A protein surface that mixes greasy and charged side chains poses a double problem. A binder must cover the nonpolar groups closely enough to displace water, yet leave the neighboring polar groups either hydrated or paired. The site considered here, a largely helical patch on a YCII domain-containing protein from a Rubrivivax species, is such a surface, and the binder is a nanobody (VHH). All structures and outcomes below are model predictions, and none is an experimental finding.

Target sequence: MKEFILFMYNDALNAEAANDGEKWDNYFSNLHATGRFDGGSFIGLGLKFQKGQADQMSETDMDGIIRVRAESMAEAKVFLIGNPTYEAGGTVEIRELPRDE

Starting nanobody: QVQLVESGGGVVQAGGSLRLSCAASGSIRDIPVLAWYRQAPGNVRRLVAAISSRGALTNYEDSVRGRFTISRDNAENTVSLQMNSLKPEDTAIYYCNVSEDEEEDPRLLESWGQGTQVTVSS

The predicted pose of the binder on its target:
Amino acid sequence: MKEFILFMYNDALNAEAANDGEKWDNYFSNLHATGRFDGGSFIGLGLKFQKGQADQMSETDMDGIIRVRAESMAEAKVFLIGNPTYEAGGTVEIRELPRDE
Amino acid sequence: QVQLVESGGGVVQAGGSLRLSCAASGSIRDIPVLAWYRQAPGNVRRLVAAISSRGALTNYEDSVRGRFTISRDNAENTVSLQMNSLKPEDTAIYYCNVSEDEEEDPRLLESWGQGTQVTVSS
Repeated sequence: MKEFILFMYNDALNAEAANDGEKWDNYFSNLHATGRFDGGSFIGLGLKFQKGQADQMSETDMDGIIRVRAESMAEAKVFLIGNPTYEAGGTVEIRELPRDE
Repeated sequence: QVQLVESGGGVVQAGGSLRLSCAASGSIRDIPVLAWYRQAPGNVRRLVAAISSRGALTNYEDSVRGRFTISRDNAENTVSLQMNSLKPEDTAIYYCNVSEDEEEDPRLLESWGQGTQVTVSS
């Protein structure tokens, strides 16, 4: 079983649908029922720091993360169903979180 | 690549039931995800239901949850969608889909059927 992270971006064509609290409640309820949910968070604006360089605003419109367990990237795609960002036409990026073994 | 052929579409009254079937040209036992999508007139193709390799993980679009059931038969190399309590808004072309991982490439290999029409009249 691998761990994946879903990044939600604030770029949905239907922003009201993407931010609908009832849809998010349903999504998380379904996610909990799978036993595959490892937590999530909203994320706010950020700064980037690089030694010897001026601080910069983060250029991404990323506004949330969700961690899930799945056997593969193909299986992780199942978690897009009912995700309010995805269903509203927003971007959801899925990346594997590799483990140290 | 796996080839997919859908069947079971047709015309049905609102409140009725249909069972869609998708026959695969090869073994589906090791295919990570099988899914059904649908495309209503004037709309994009949208995911309806998905089921994992051993059926341990299923997920459904909210509008069909509790009415539709996806299942897979690895011995017969088929995936099915039981559609109950059909509504006019379920009218669409339904497509069978397979998603597979590739080694060292995060992109998925996807295979699609040609689609089967479901029409729900009031």

Residues are numbered sequentially along each chain, without an antibody numbering scheme. The site centers on the target's helix bearing Met73, Ala74, Glu75, Lys77, Val78 and Phe79, flanked by the loop residues Ser72 and Ile81. Asn30, Thr34 and Arg36 lie alongside. The nanobody engages it with all three binding loops, CDR1 to CDR3, and part of its framework. Every mutation is in the nanobody, and each candidate is made from and compared with the current lead, initially the starting design.

## Candidate 1: two CDR3 positions

In D101A/P106S, both mutations fall in CDR3. Asp101 hydrogen-bonds to the target's Ser72 and the backbone of Met73 and Ala74, and rests against Ala74, while Pro106 only grazes Met73. The candidate ranks far lower, with no reliable placement on the target. Alanine cannot make the carboxylate's hydrogen bonds and serine may loosen the loop, so either could be responsible.

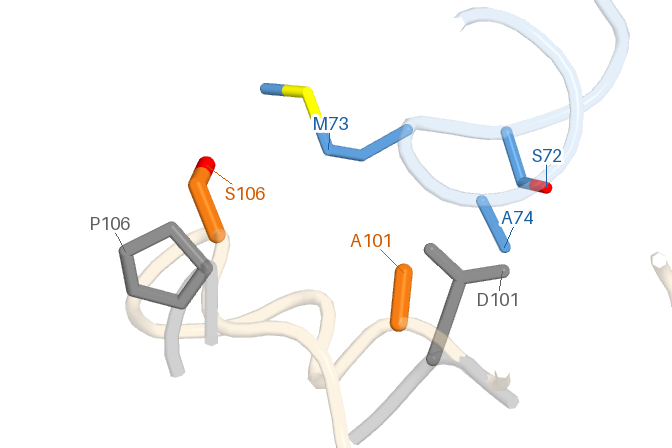
D101A/P106S beside the target's Ser72, Met73 and Ala74, with old side chains gray, new ones orange and target residues blue. In every panel, a dashed line is a polar contact in that particular model; the text counts only contacts that most of the models share.

## Candidate 2: leucine and arginine

S52L/L108R alters Ser52 in CDR2, which lies against the target's Glu75, and Leu108 in CDR3, which covers Met73 and Ala74. Binding is predicted to be much weaker, and the complex is too uncertain to read. Leucine may crowd the helix, or arginine may put a charge against nonpolar surface.

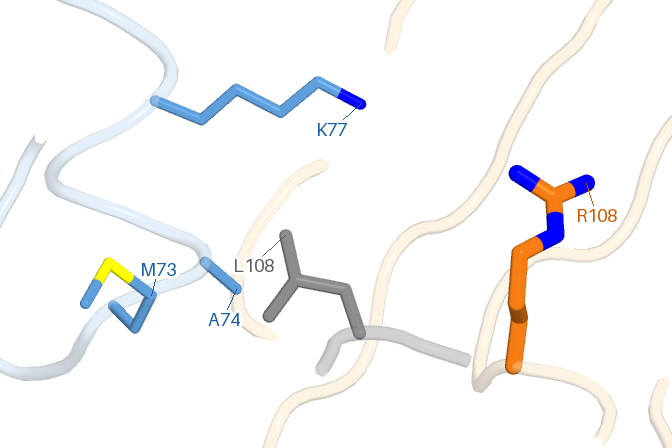
L108R, overlaid on the earlier pose, near the target's Met73, Ala74 and Lys77.

## Candidate 3: all three loops

R29E/A56S/N59G/S99L spans the CDRs. Arg29 has no steady partner, Ala56 skims the target's Arg36, and Ser99 skims Ala74 and Lys77. Asn59 touches the target's Val78 and Ile81 and hydrogen-bonds to their backbone. The modelled interface improves, and all four mutations pass into the current lead.

Ser56 now hydrogen-bonds to the target's Arg36, Leu99 meets Val78, and the backbone of the binder's Glu100 bonds to Lys77. Glu29 stays out of contact and Gly59 keeps only a faint touch. The binder also gives up contacts from Val33 to Ala74, Ala50 to Val78 and Asp101 to Ser72. The new polar and nonpolar pairings plausibly outweigh these losses, though no single mutation can be credited.

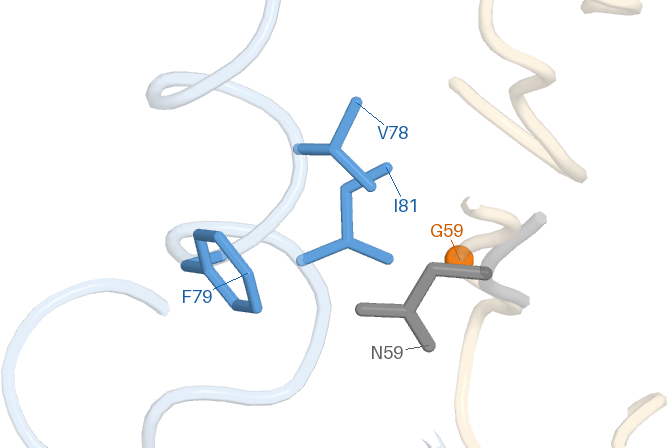
N59G beside the target's Val78, Phe79 and Ile81.

## Candidate 4: redistributing charge

R54L/G59K/D101Y/E103D changes residues with little direct contact. Arg54 brushes the target's Glu71, Gly59 brushes Val78 and Ile81, Asp101 now only brushes Ala74 and Lys77, and Glu103 has no steady partner. The candidate scores far below the current lead, and its binding mode is unresolved. Lysine facing a nonpolar patch and tyrosine replacing the small aspartate are both suspects.

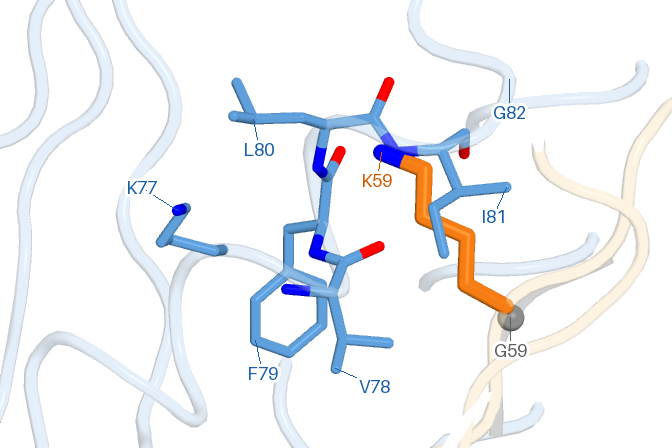
G59K, overlaid on the earlier pose, near target residues Lys77 through Gly82.

## Candidate 5: valine at position 99

L99V shortens the CDR3 leucine that contacts the target's Val78. The ranking is essentially unchanged, and leucine is retained. Val99 leans on the target's Ala74 instead, as does the binder's Val33. Asp101 regains hydrogen bonds to the target's Ser72 and Met73 backbone, while Glu100 loses its bond to Lys77. The two arrangements appear to be of similar worth.

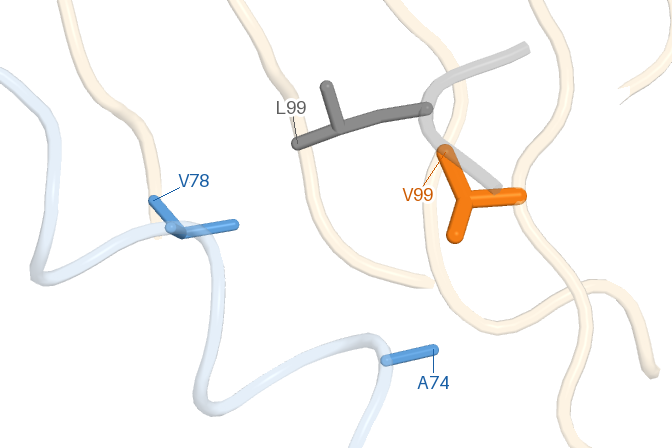
L99V with the target's Ala74 and Val78.

## Candidate 6: a charge reversal

R54D reverses the charge of a CDR2 residue that makes only glancing contact with the target's Glu71. This candidate is predicted to bind more tightly and becomes the current lead. Asp54 lies close to the target's Glu75, a pairing of like charges that should be unfavorable, so the contacts do not explain the gain.

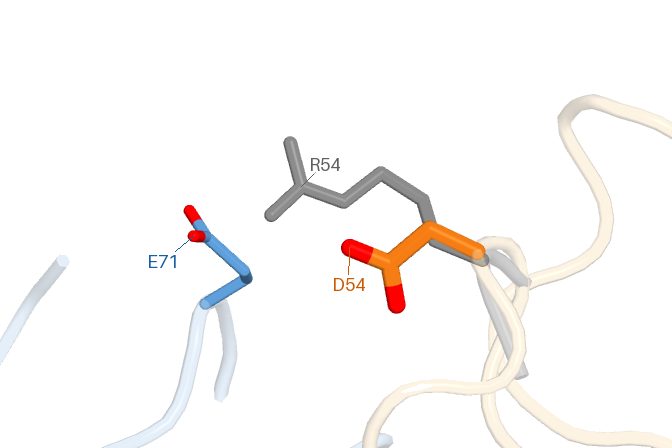
R54D near the target's Glu71.

## Candidate 7: CDR2 and CDR3 together

S52P/L57I/L99G/D101G includes Leu57, a CDR2 residue that reaches the target's Thr34, Arg36, Glu75, Val78 and Phe79. Ser52 adjoins the target's Glu75, Leu99 lies along Lys77 and Val78, and Asp101 grazes Ala74 and Lys77. The modelled interface deteriorates sharply, leaving no dependable pose. Proline and isoleucine may distort the fit of CDR2, while the glycines strip side chains from CDR3 and probably make it more flexible.

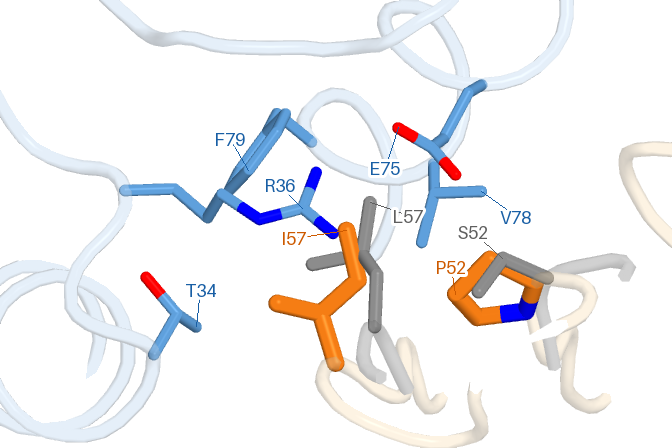
L57I and S52P with the target's Thr34, Arg36, Glu75, Val78 and Phe79.

## Candidate 8: glycine and phenylalanine

S56G/D101F replaces the serine that hydrogen-bonds to the target's Arg36 and the aspartate lightly touching Ala74 and Lys77. It ranks much lower. Phe101 finds the target's Met73, but Gly56 has no steady contact and Glu100 no longer bonds to Lys77. The added nonpolar contact apparently fails to repay the lost polar ones.

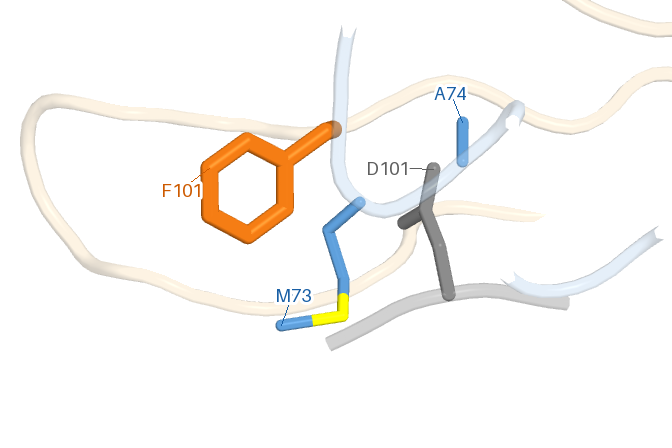
D101F beside the target's Met73 and Ala74, with the old binder overlaid on the new pose.

## Candidate 9: a ring at position 59

G59F puts an aromatic ring where glycine only just reaches the target's Val78 and Ile81. Predicted binding is far weaker. Phe59 does settle against both residues, but the nanobody shifts and Glu100 loses its backbone bond to the target's Lys77. The ring suits this patch chemically, yet there seems to be no room for it without moving the rest of the interface.

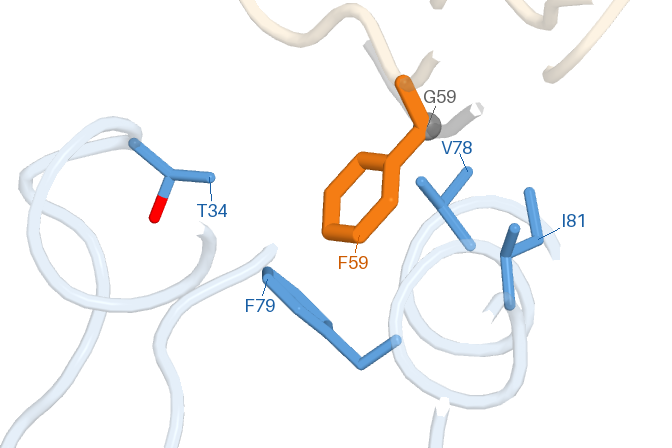
G59F among the target's Thr34, Val78, Phe79 and Ile81.

## Candidate 10: tyrosine at position 52

S52Y enlarges the small CDR2 residue next to the target's Glu75. The result scores far below the current lead. Tyr52 contacts the target's Arg36, Glu75 and Val78 and hydrogen-bonds to the Glu75 backbone. The pose moves, however, and the binder's Leu57 comes away from Glu75 and Val78. Tyrosine probably competes with that leucine for the same surface, a cost not recovered by new contacts from Ala50, Leu99 and Asp101.

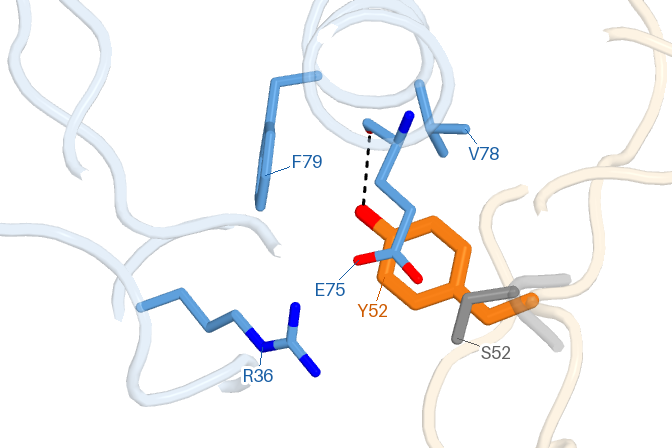
S52Y with the target's Arg36, Glu75, Val78 and Phe79.

## Candidate 11: redistributing bulk

V33A/S52F shrinks the CDR1 valine resting on the target's Glu75 and Val78 and enlarges the serine beside Glu75. The candidate ranks far lower and cannot be placed with confidence. Crowding at position 52 would agree with the tyrosine result, although the lost valine surface may also matter.

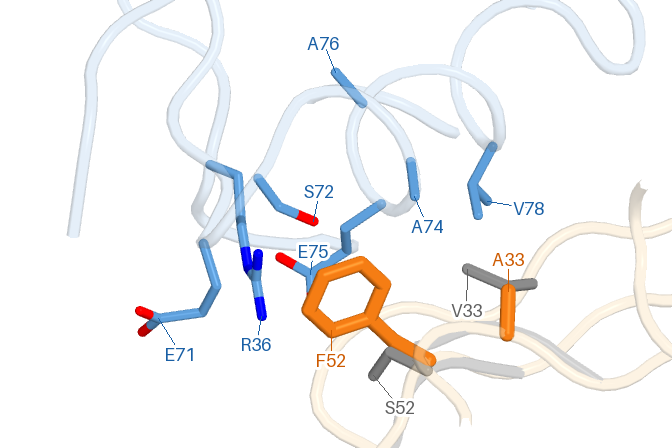
S52F and V33A, overlaid on the earlier pose, near the target's Arg36, Ala74, Glu75 and Val78.

## Candidate 12: tyrosine at position 99

L99Y replaces the leucine lying along the target's Lys77 and Val78. The modelled interface deteriorates greatly. Tyr99 keeps Lys77 but leaves Val78, and Glu100 loses its bond to Lys77, although the binder's Val33, Ala50 and Asp101 gain contacts. Valine made similar trades without penalty, so the contacts alone do not explain the drop. The rigid, polar-tipped ring may simply fit less well.

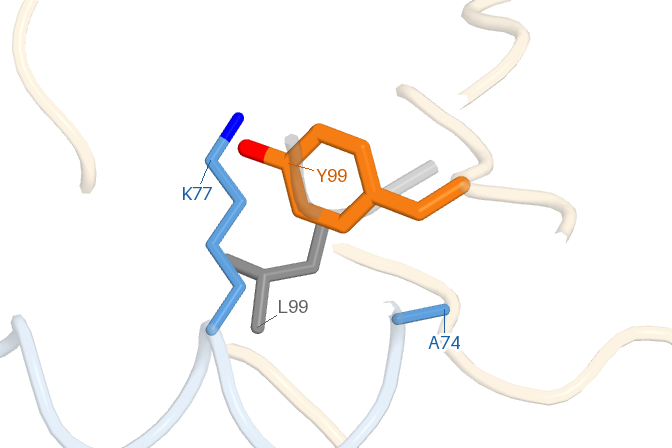
L99Y by the target's Ala74 and Lys77, with the old binder overlaid on the new pose.

## Candidate 13: position 57 and a CDR3 segment

L57F/L99A/E100Q/D101K alters the leucine spanning the target's Thr34, Arg36, Glu75, Val78 and Phe79, along with three consecutive CDR3 residues. Of these, Leu99 contacts the target's Lys77 and Val78, Glu100 bonds to Lys77 through its backbone, and Asp101 skims Ala74 and Lys77. Much weaker binding is predicted, with no trustworthy structure. Phenylalanine may overfill the leucine's niche, and CDR3 loses both nonpolar surface and negative charge near the target's lysine.

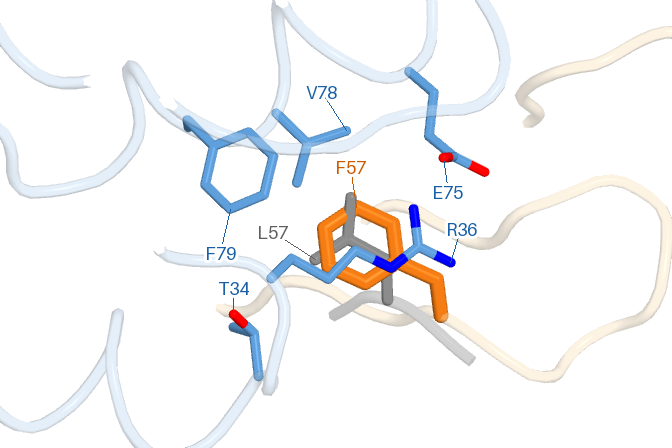
L57F among the target's Thr34, Arg36, Glu75, Val78 and Phe79.

## Candidate 14: isoleucine and lysine

L99I/D101K again changes the leucine on the target's Lys77 and Val78 and the aspartate grazing Ala74 and Lys77. It scores below the current lead. Ile99 moves to the target's Ala74, which the binder's Val33 and Leu108 also meet, and Lys101 finds no steady partner. The binder's Glu110 gains a salt bridge to Lys77 as Glu100 loses its bond there. Since the similarly branched valine was tolerated at position 99, the charge reversal is the likelier cause.

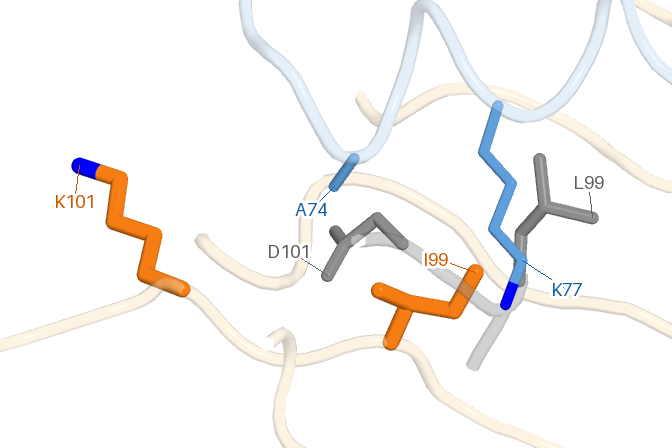
L99I/D101K near the target's Ala74 and Lys77, with the old binder overlaid on the new pose.

## Candidate 15: positions 34 and 55

L34A/G55S changes Leu34 in CDR1 and Gly55 in CDR2, neither of which steadily touches the target. The candidate ranks higher and becomes the current lead. The new residues also stay out of contact, but the binder's Val33 and Leu99 now meet the target's Ala74, and Asp101 recovers its hydrogen bond to Ser72, while Glu100 releases Lys77. The benefit is presumably indirect, perhaps through the seating of the loops, and cannot be assigned to either mutation alone.

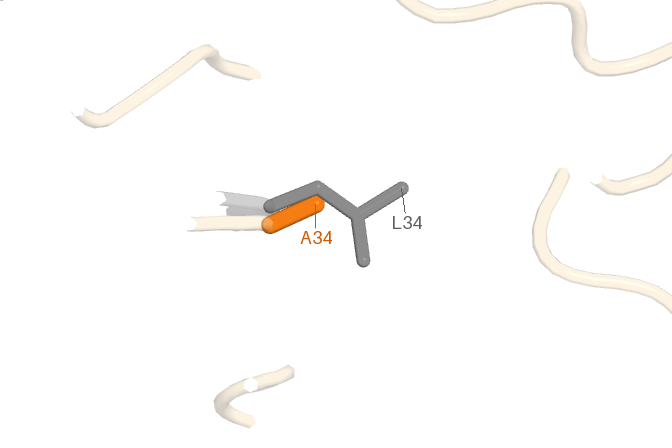
L34A, with no target residue close enough to be drawn.

## Candidate 16: positions 33 and 57

V33L/L57R lengthens two central side chains. Val33 covers the target's Ala74, Glu75 and Val78, while Leu57 touches Thr34, Arg36, Glu75, Val78 and Phe79. The candidate is predicted to bind far more weakly, and no credible complex emerges. Arginine could in principle pair with the target's Glu75, but would bring its charge near Arg36 and the nonpolar Val78 and Phe79. Leucine at position 33 may add crowding.

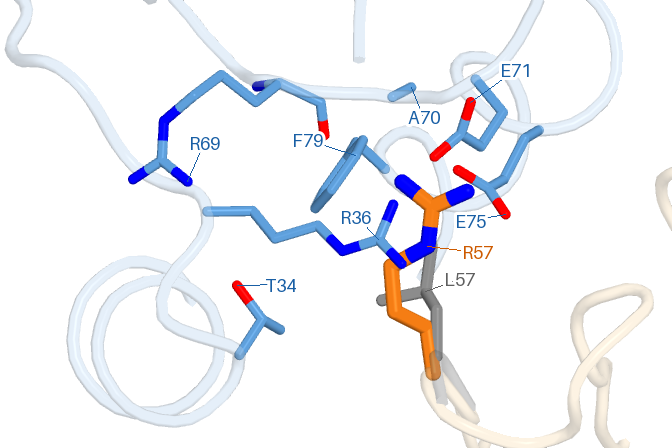
L57R, overlaid on the earlier pose, near the target's Thr34, Arg36, Glu75 and Phe79.

## Candidate 17: tryptophan and valine

L99W/D101V replaces Leu99, now against the target's Ala74 and Lys77, and Asp101, which touches Ala74 and again hydrogen-bonds to Ser72 and the Met73 and Ala74 backbone. The modelled interface deteriorates, and the current lead stands. Trp99 extends across the target's Ala74, Lys77 and Val78, but Val101 keeps only a nonpolar contact with Ala74, and the binder's Leu108 leaves Met73. The lost hydrogen bonds may outweigh the broader coverage.

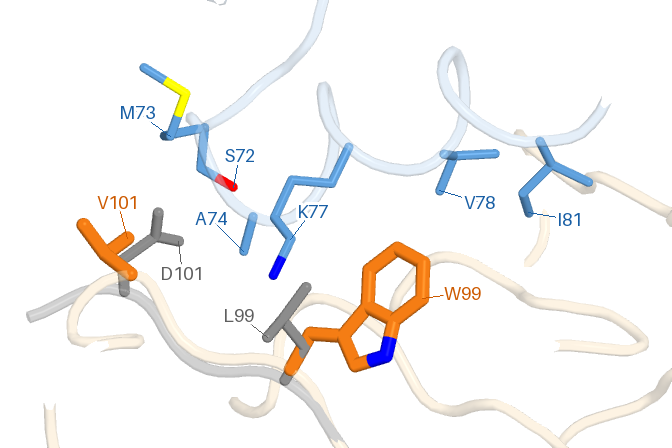
L99W/D101V with the target's Ser72, Met73, Ala74, Lys77, Val78 and Ile81.

## What the site asks of a binder

The best design overall is candidate 15, carrying R29E/L34A/R54D/G55S/A56S/N59G/S99L. It ranks far higher than the starting nanobody, and its interface is modelled with confidence.

Final nanobody: QVQLVESGGGVVQAGGSLRLSCAASGSIEDIPVAAWYRQAPGNVRRLVAAISSDSSLTGYEDSVRGRFTISRDNAENTVSLQMNSLKPEDTAIYYCNVLEDEEEDPRLLESWGQGTQVTVSS

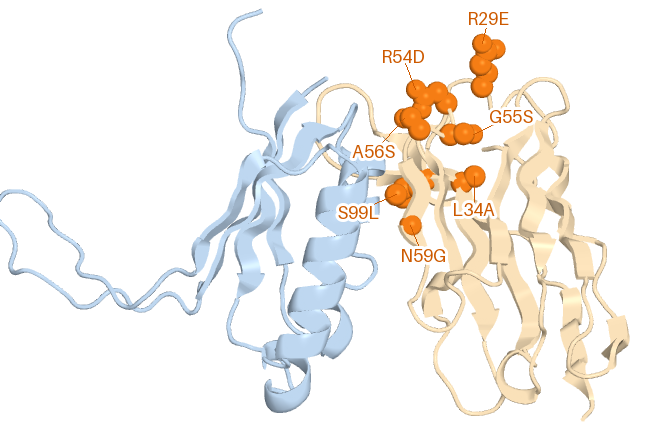
The final complex, with the target pale blue, the binder pale orange and side chains that differ from the start as orange spheres.

The predictions favor compact nonpolar side chains along the target's helix. The binder's Pro32 and Val33 cover Ala74, with Val33 extending to Glu75 and Val78. Leu57 links that helix to the target's Thr34 and Arg36, Leu108 covers Met73 and Ala74, and the framework's Leu47 meets Ile81. Position 99, over the target's Ala74 and Lys77, suits leucine, with valine about equal in the one setting tested.

At the edges, the favored design has short polar groups: Ser56 for the target's Arg36, and Asp101 for Ser72 and the adjoining backbone. Every candidate replacing Asp101 ranks lower, though each also carries other mutations. Aspartate is preferred to arginine at position 54 for reasons that remain unclear.

The clearest things to avoid are aromatic rings at positions 52 and 59, where serine and glycine appear to leave needed room, and tyrosine at position 99. Replacing Val33, Leu57 or Leu108 is also disfavored, on the weaker evidence of combined mutations. In these models, an added contact is of little use if it displaces the residues already fitted to the helix.